# Side-chain requirements of a minibinder for a Mesonia DUF4168 protein

The target was a DUF4168 domain-containing protein from Mesonia, possibly a single domain of it. Its binding site was almost entirely helical, with aromatic and aliphatic side chains lying among glutamines and acidic residues.

Target sequence: MLKSVKLNLFLFVAMLGTLGISAQTASKDVSDQDLNKFADAYQAVQMENQKAQQEMVVIIQDNGLEVARFQEIQQAQTDPNTKLDATEKELASHKAIIDNFQKMQPELESRMEEVINDTGLTMERYQEVAAAIQADRELQQELQAIMVKKTQGGAPAANSKG

Starting minibinder, 71 residues: SKKEKLLQKARLFFPPDDPAAIFIENAIKENDDLEEILEAIREFLKKSGGNSETSLALIFFQIIIKEIEEE

In silico complex, binder last:
């Protein structure tokens, strides 16, 4: 019979992999409905992040810097061991960009919370489901399947005869 | 707590399979001081060598950390 524990070290390793008790409890609380709402919310949040990065690039360029140059100046200002070689004009541009990012941050967070709430999830529930998915491979696979289904809306159009 | 708040924000701003997401969550969990987290991000940016999407996201996250620190 298949009861020999000594021959199956896999069961021992599997038990070590479940040391995250709170993660297992959280995965029990995730319904299929929660997972579908999370998939919608996550996709919407990623779209907002992509928009935000485009907005950041526009802000940088509108203030007269290339993105790479902004990043160089930022690195030099946050690291006392890095020599700052920026001109006064570049420093003024960098300051204006940072001021705009600071204004943008609460607006972006509000937009993200709004798109999460539109799916029927609270921010708290979104975070709980996210944590449960990170700890549970079966939930990860189920989410991936849901995500693939949601993005295939345009892919199989070539199937029709016409 | 400030660390829980930061973890929630990191999960919003970074795809879960991005090396930056793994790095930033570990930095938050391993450090008790926001200044130590900022230093860890600074070192990661120096080593990453200019992936512009990741770098901008991390710079934006540095701004978030500083605002939470000022609370």
């Amino acid at each position: 019979m298949l009861k020999s524990v000594k021959l199956n070290l896999f069961l021992f390793v599997a038990m070590l992999g479940t040391l995250g008790i709170s993660a297992q409890t959280a995965s029990k609380d995730v319904s299929d409905q929660d997972l579908n709402k999370f998939a919608d919310a996550y996709q919407a949040v990623q779209m907002e992040n992509q928009k935000a990065q485009q907005e950041m690039v526009v802000i940088i360029q509108d203030n007269g810097l290339e993105v790479a140059r902004f990043q160089e100046i930022q690195q030099a200002q946050t690291d006392p061991n890095t020599k700052l070689d920026a001109t006064e004009k570049e420093l003024a541009s960098h300051k204006a960009i940072i001021d705009n990012f600071q204004k943008m941050q609460p607006e972006l967070e509000s937009r993200m919370e709004e798109v999460i709430n539109d799916t029927g999830l609270t921010m708290e529930r979104y975070q709980e489901v996210a944590a449960a998915i990170q700890a549970d491979r079966e939930l990860q696979q189920e989410l991936q399947a849901i995500m693939v289904k949601k993005t295939q809306g345009g892919a199989p159009a070539a199937n029709s005869k016409g | 707590s400030k660390k829980e708040k930061l973890l929630q924000k990191a999960r919003l701003f970074f795809p879960p399979d991005d090396p930056a997401a793994i790095f930033i969550e570990n930095a938050i969990k391993e450090n008790d001081d926001l200044e130590e987290i900022l230093e860890a991000i600074r070192e990661f940016l120096k080593k990453s060598g200019g992936n512009s999407e990741t770098s901008l996201a991390l710079i934006f996250f540095q701004i978030i950390i500083k605002e939470i620190e000022e609370e």

Each mutant was compared with its parent, the best design up to that point. All structures and effects described here were computed rather than measured.

## 1. I59V

In binder helix 4, I59 rested against target F70, Q71 and Q74. Shortening it to valine was predicted to destabilize the complex, and the parent was retained. V59 no longer reached target Q71, suggesting that isoleucine's extra carbon supplied useful packing.

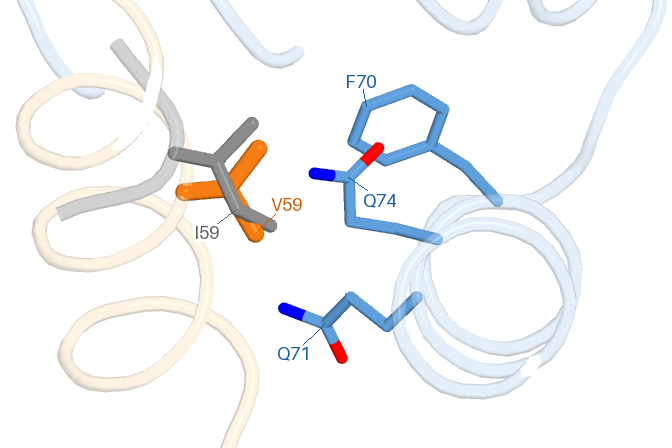
I59V beside target F70, Q71 and Q74, with the old side chain gray, the new one orange and target residues blue. In every panel, a dashed line is a polar contact in that particular model; the text goes by what most predictions agree on, which may be fewer bonds.

## 2. K9E

This mutation reversed the charge of K9 in binder helix 1, which formed a salt bridge with target E109. The modelled interaction got weaker, so lysine stayed. The new carboxylate lay close to target E109, probably turning attraction into repulsion.

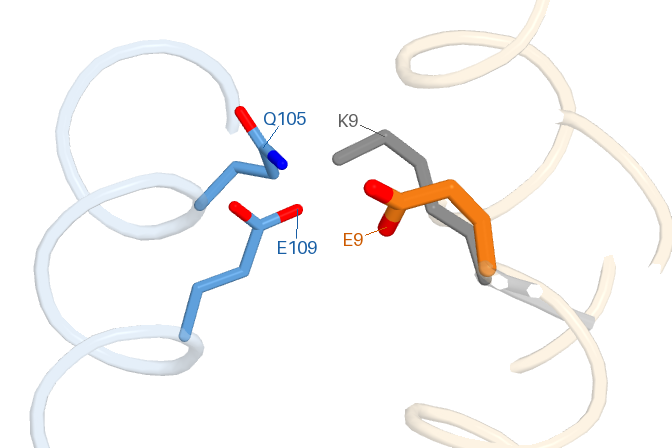
K9E with target Q105 and E109.

## 3. L12F

Binder L12, in helix 1, lay against target M112 and M123. With phenylalanine there, the design was less likely to bind, by the model, and was discarded. The ring met target E109, I116 and M123 in a shifted pose, while binder P16 and D17 reached target F12 and N8, respectively. The bulkier residue may not have fitted leucine's place against target M112.

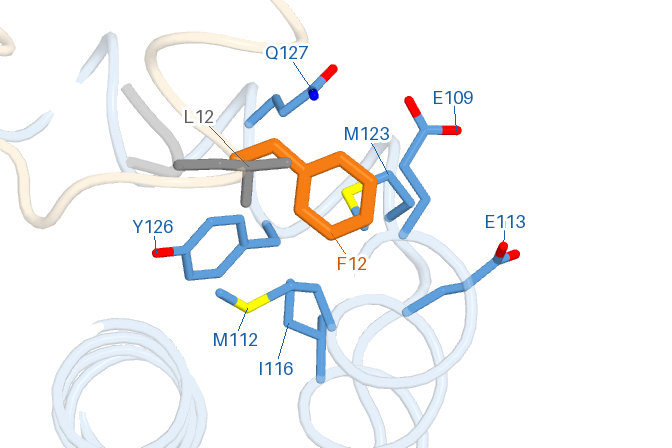
L12F among target E109, M112, I116 and M123.

## 4. E53D

E53 of binder helix 4 only grazed target Q53. Aspartate left the predicted stability essentially unchanged and was not adopted. Its contact was equally marginal, which may explain the tolerance, although a salt bridge appeared elsewhere between binder R42 and target D79.

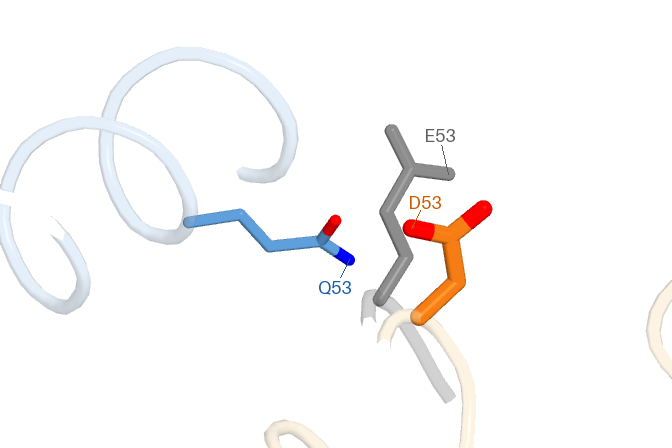
E53D next to target Q53.

## 5. F60I

Isoleucine next replaced binder F60, whose ring extended from helix 4 to target M56, F101, M104, Q105 and L108. The mutation weakened the modelled interaction and was dropped. I60 reached only target M56 and F101. Binder I59 gained target F101, but binder L56 lost target F70. The broad ring was probably needed to span this largely hydrophobic surface.

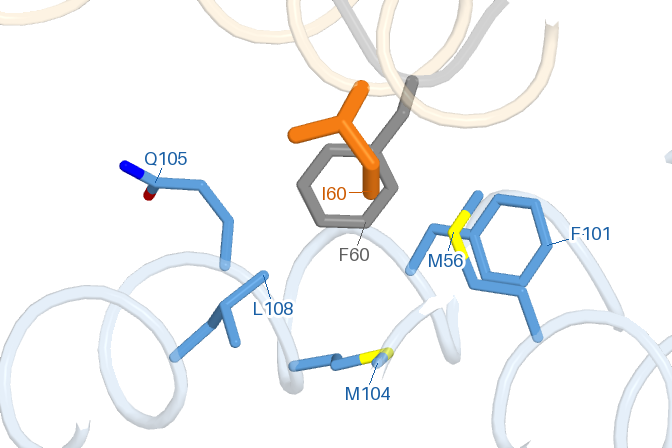
F60I with target M56, F101, M104, Q105 and L108.

## 6. L56G

Binder L56, a turn earlier in helix 4, contacted target M56 and F70. Glycine made the design far less likely to bind, by the model, and leucine was kept. No reliable pose emerged, so the new contacts were unknown. Lost hydrophobic packing and a more flexible helix were both plausible causes.

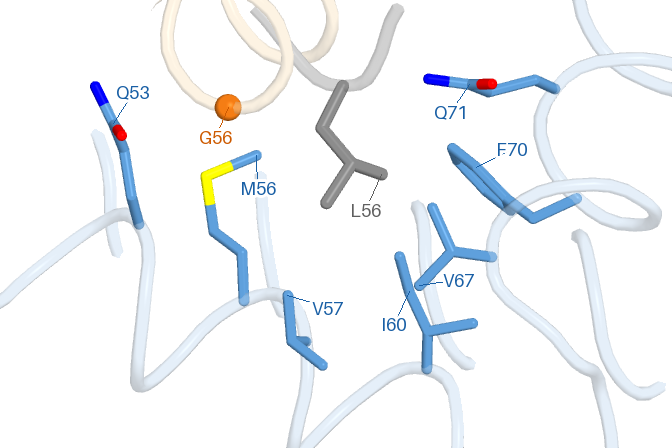
L56G with target M56, I60, V67 and F70.

## 7. L56W

The same leucine, with its contacts to target M56 and F70, was then enlarged to tryptophan. This was predicted to destabilize the complex, and the parent stood. W56 touched target Q53, M56, I60 and V67, and binder I22 met target F12. The wider reach apparently did not compensate for a poorer fit that left out target F70.

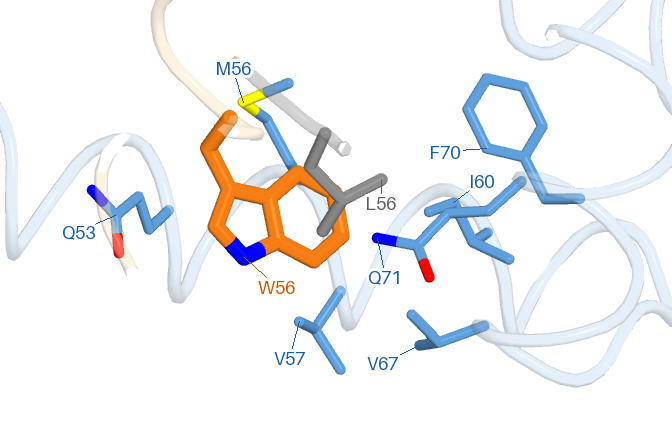
L56W among target Q53, M56, I60, V67 and F70.

## 8. K9S

Here a small, neutral serine replaced binder K9, the salt-bridge partner of target E109. The modelled interaction became weaker, and the mutant was set aside. S9 scarcely reached target E109, although binder R11, P16 and D17 gained contacts with target Q127, I133 and Q144, respectively. Together with K9E, this implied that the positive charge itself was useful, beyond simply avoiding repulsion.

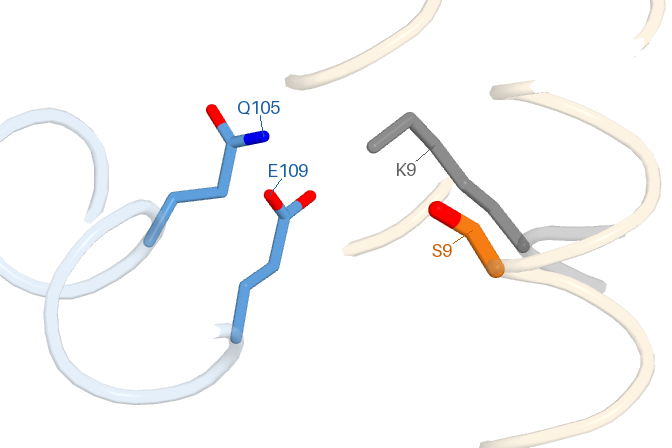
K9S beside target Q105 and E109.

## 9. F13Y

F13 in binder helix 1 sat against target L108, E109 and M112. Adding a hydroxyl to give tyrosine was predicted to stabilize the complex, and this mutant became the parent. Y13 preserved the packing and hydrogen-bonded to target E109, while binder L45 gained contact with target Q75. The likely benefit was a polar bond added without sacrificing the ring's fit.

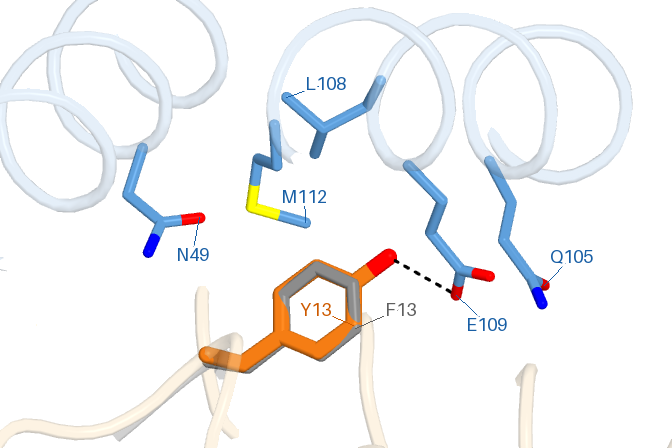
F13Y with target L108, E109 and M112.

## 10. K66H

Binder K66, late in helix 4, made only glancing contact with target T78. By the model, the histidine mutant was less likely to bind, so it was not kept. H66 had no persistent target partner, and binder L45 lost target Q75. These small changes did not clearly explain the result.

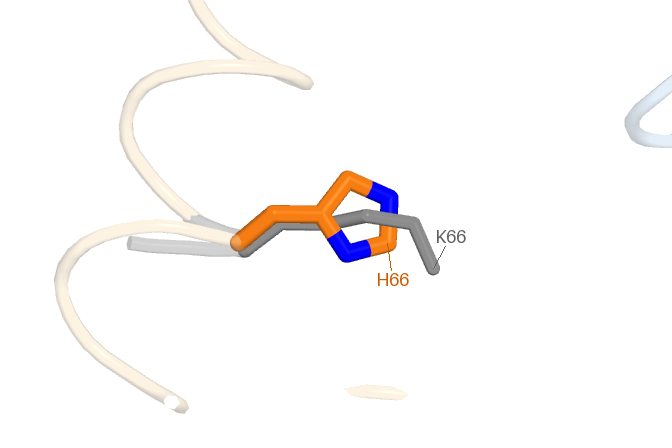
K66H, with the old binder laid onto the new pose and no target residue near enough to draw.

## 11. I64Q

Glutamine was substituted for binder I64, which leaned on target Q105 from helix 4. The modelled interaction weakened, and isoleucine remained. Q64 hydrogen-bonded to target Q105 and E109, and binder R11 and F60 also gained contacts. However, the pose shifted, separating binder E25 from target Q134 and binder L45 from target Q75. The new bonds may not have repaid the rearrangement and the cost of desolvating an amide.

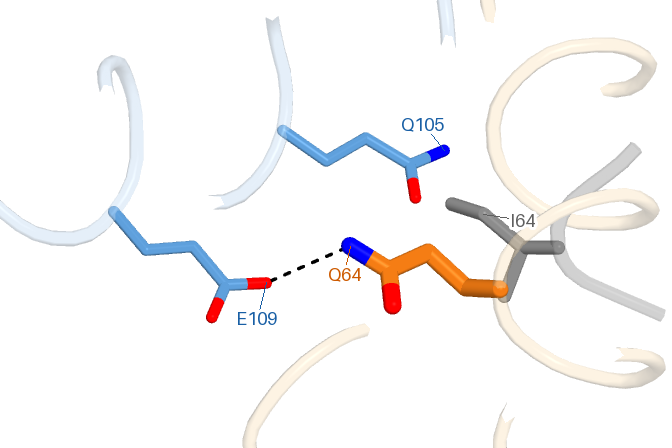
I64Q near target Q105 and E109.

## 12. L56Y

In the current parent, binder L56 nestled against target M56, V67 and F70. Tyrosine was predicted to destabilize the complex severely and was rejected. Y56 touched target Q53, V57 and V67, having lost M56 and F70. With the glycine and tryptophan results, this suggested a pocket suited to a medium-sized aliphatic side chain.

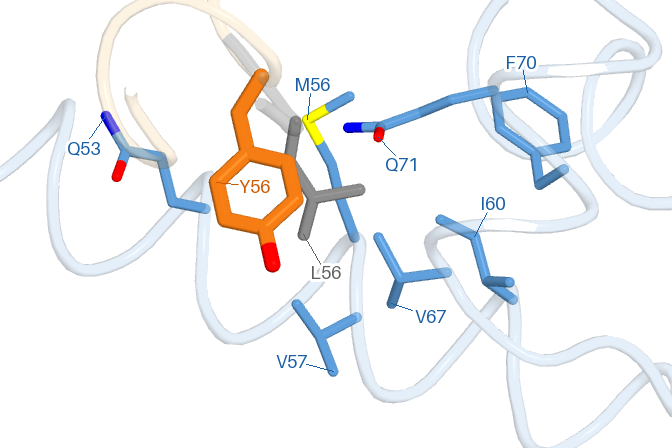
L56Y among target Q53, M56, V57, V67 and F70.

## 13. P16I

Binder P16, in the loop after helix 1, contacted target Y42. With isoleucine in its place, the modelled interaction got stronger, and the mutation joined F13Y in the parent. I16 packed against target F38 and Y42, and its backbone hydrogen-bonded to the latter. Binder K46 also replaced L45 against target Q75. Greater hydrophobic reach and a backbone freed from proline's ring could both have helped.

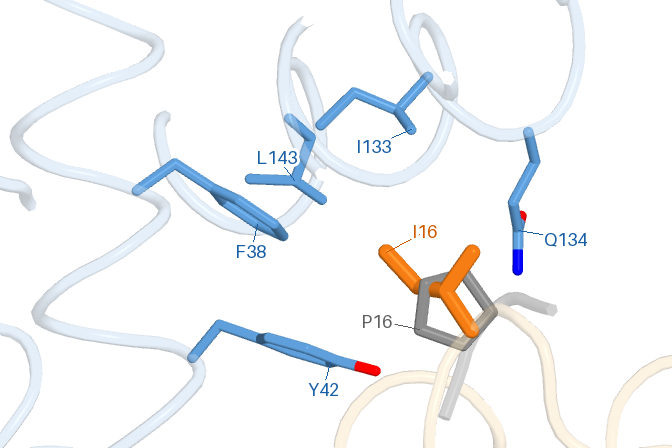
P16I with target F38, Y42 and I133.

## 14. R42Q

From binder helix 3, R42 lay against target T78 and D79, hydrogen-bonding to the T78 backbone and, through its own backbone, to target Q75. The glutamine mutant was about as likely to bind, by the model, and was not carried forward. Q42 touched the same residues and hydrogen-bonded to target T78, which apparently sufficed even though binder Q62 lost its bond to target Q74.

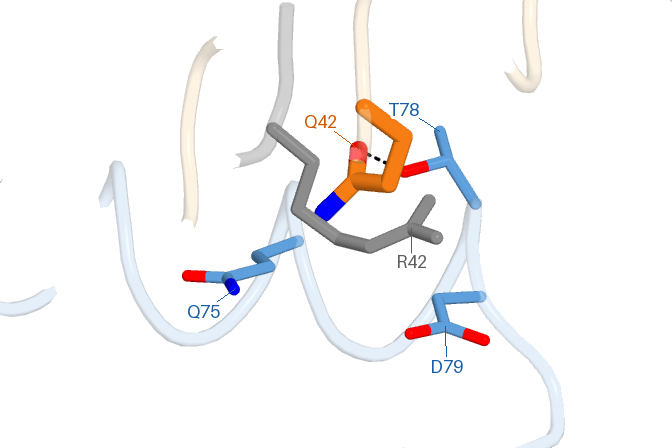
R42Q beside target Q75, T78 and D79.

## 15. Q8S

Q8 in binder helix 1 met target Q127 through packing and a backbone hydrogen bond. Serine made no appreciable difference to predicted stability, so glutamine stayed. S8 kept the bond but lost the packing, suggesting that the longer side chain contributed little.

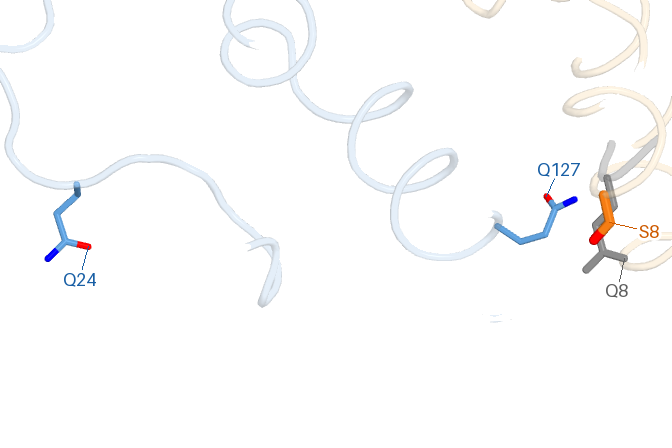
Q8S with target Q24 and Q127.

## 16. D17G

Glycine replaced binder D17, a loop residue that only brushed target Y42. The mutant was more likely to bind, by the model, and became the parent. G17 made no lasting target contact, so contacts did not explain the gain. Greater backbone freedom beside binder I16, or removal of a charge, may have contributed.

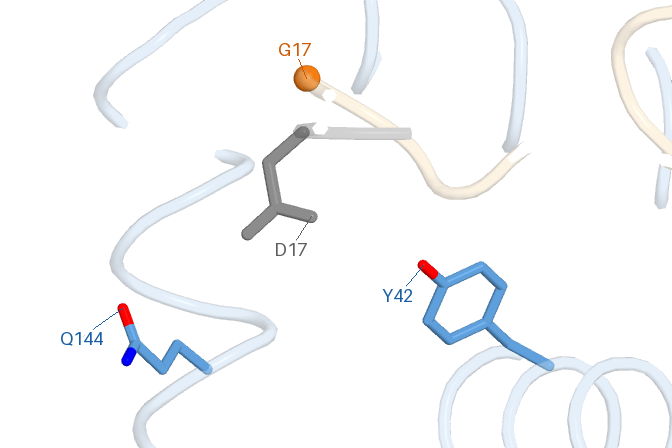
D17G near target Y42 and Q144.

## The final design and the target's preferences

The best design combined F13Y, P16I and D17G. It had a confidently predicted interface and was far more likely to bind, by the model, than the starting design.

Final sequence: SKKEKLLQKARLYFPIGDPAAIFIENAIKENDDLEEILEAIREFLKKSGGNSETSLALIFFQIIIKEIEEE

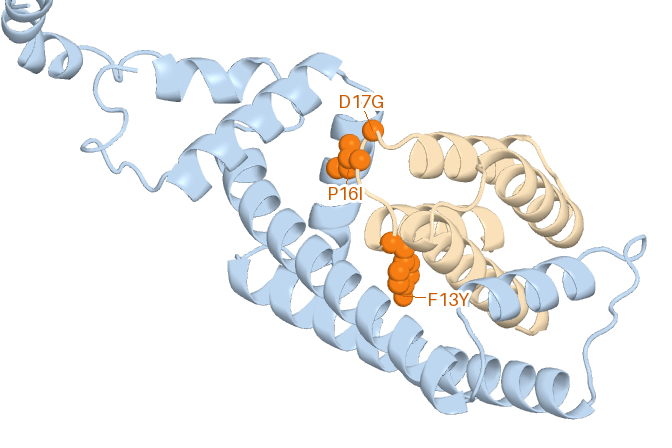
The final complex, with the target pale blue, the binder pale orange and side chains that differ from the start as orange spheres.

The predictions favored a hydrophobic face on binder helix 4: leucine at 56 against target M56 and F70, phenylalanine at 60 spanning target F101 and L108, and isoleucines at 59 and 64. On helix 1, they favored leucine at 12 against target M112 and M123, with lysine at 9 and tyrosine at 13 both engaging target E109. The following loop did best with isoleucine at 16, against target F38 and Y42, and glycine at 17.

Binder positions 8, 42 and 53 tolerated the polar replacements tried. The predictions argued against removing the positive charge at 9, shrinking 59 or 60, and placing phenylalanine at 12, glutamine at 64 or histidine at 66. Above all, they disfavored replacing leucine at 56, where tryptophan was costly and glycine and tyrosine far more so.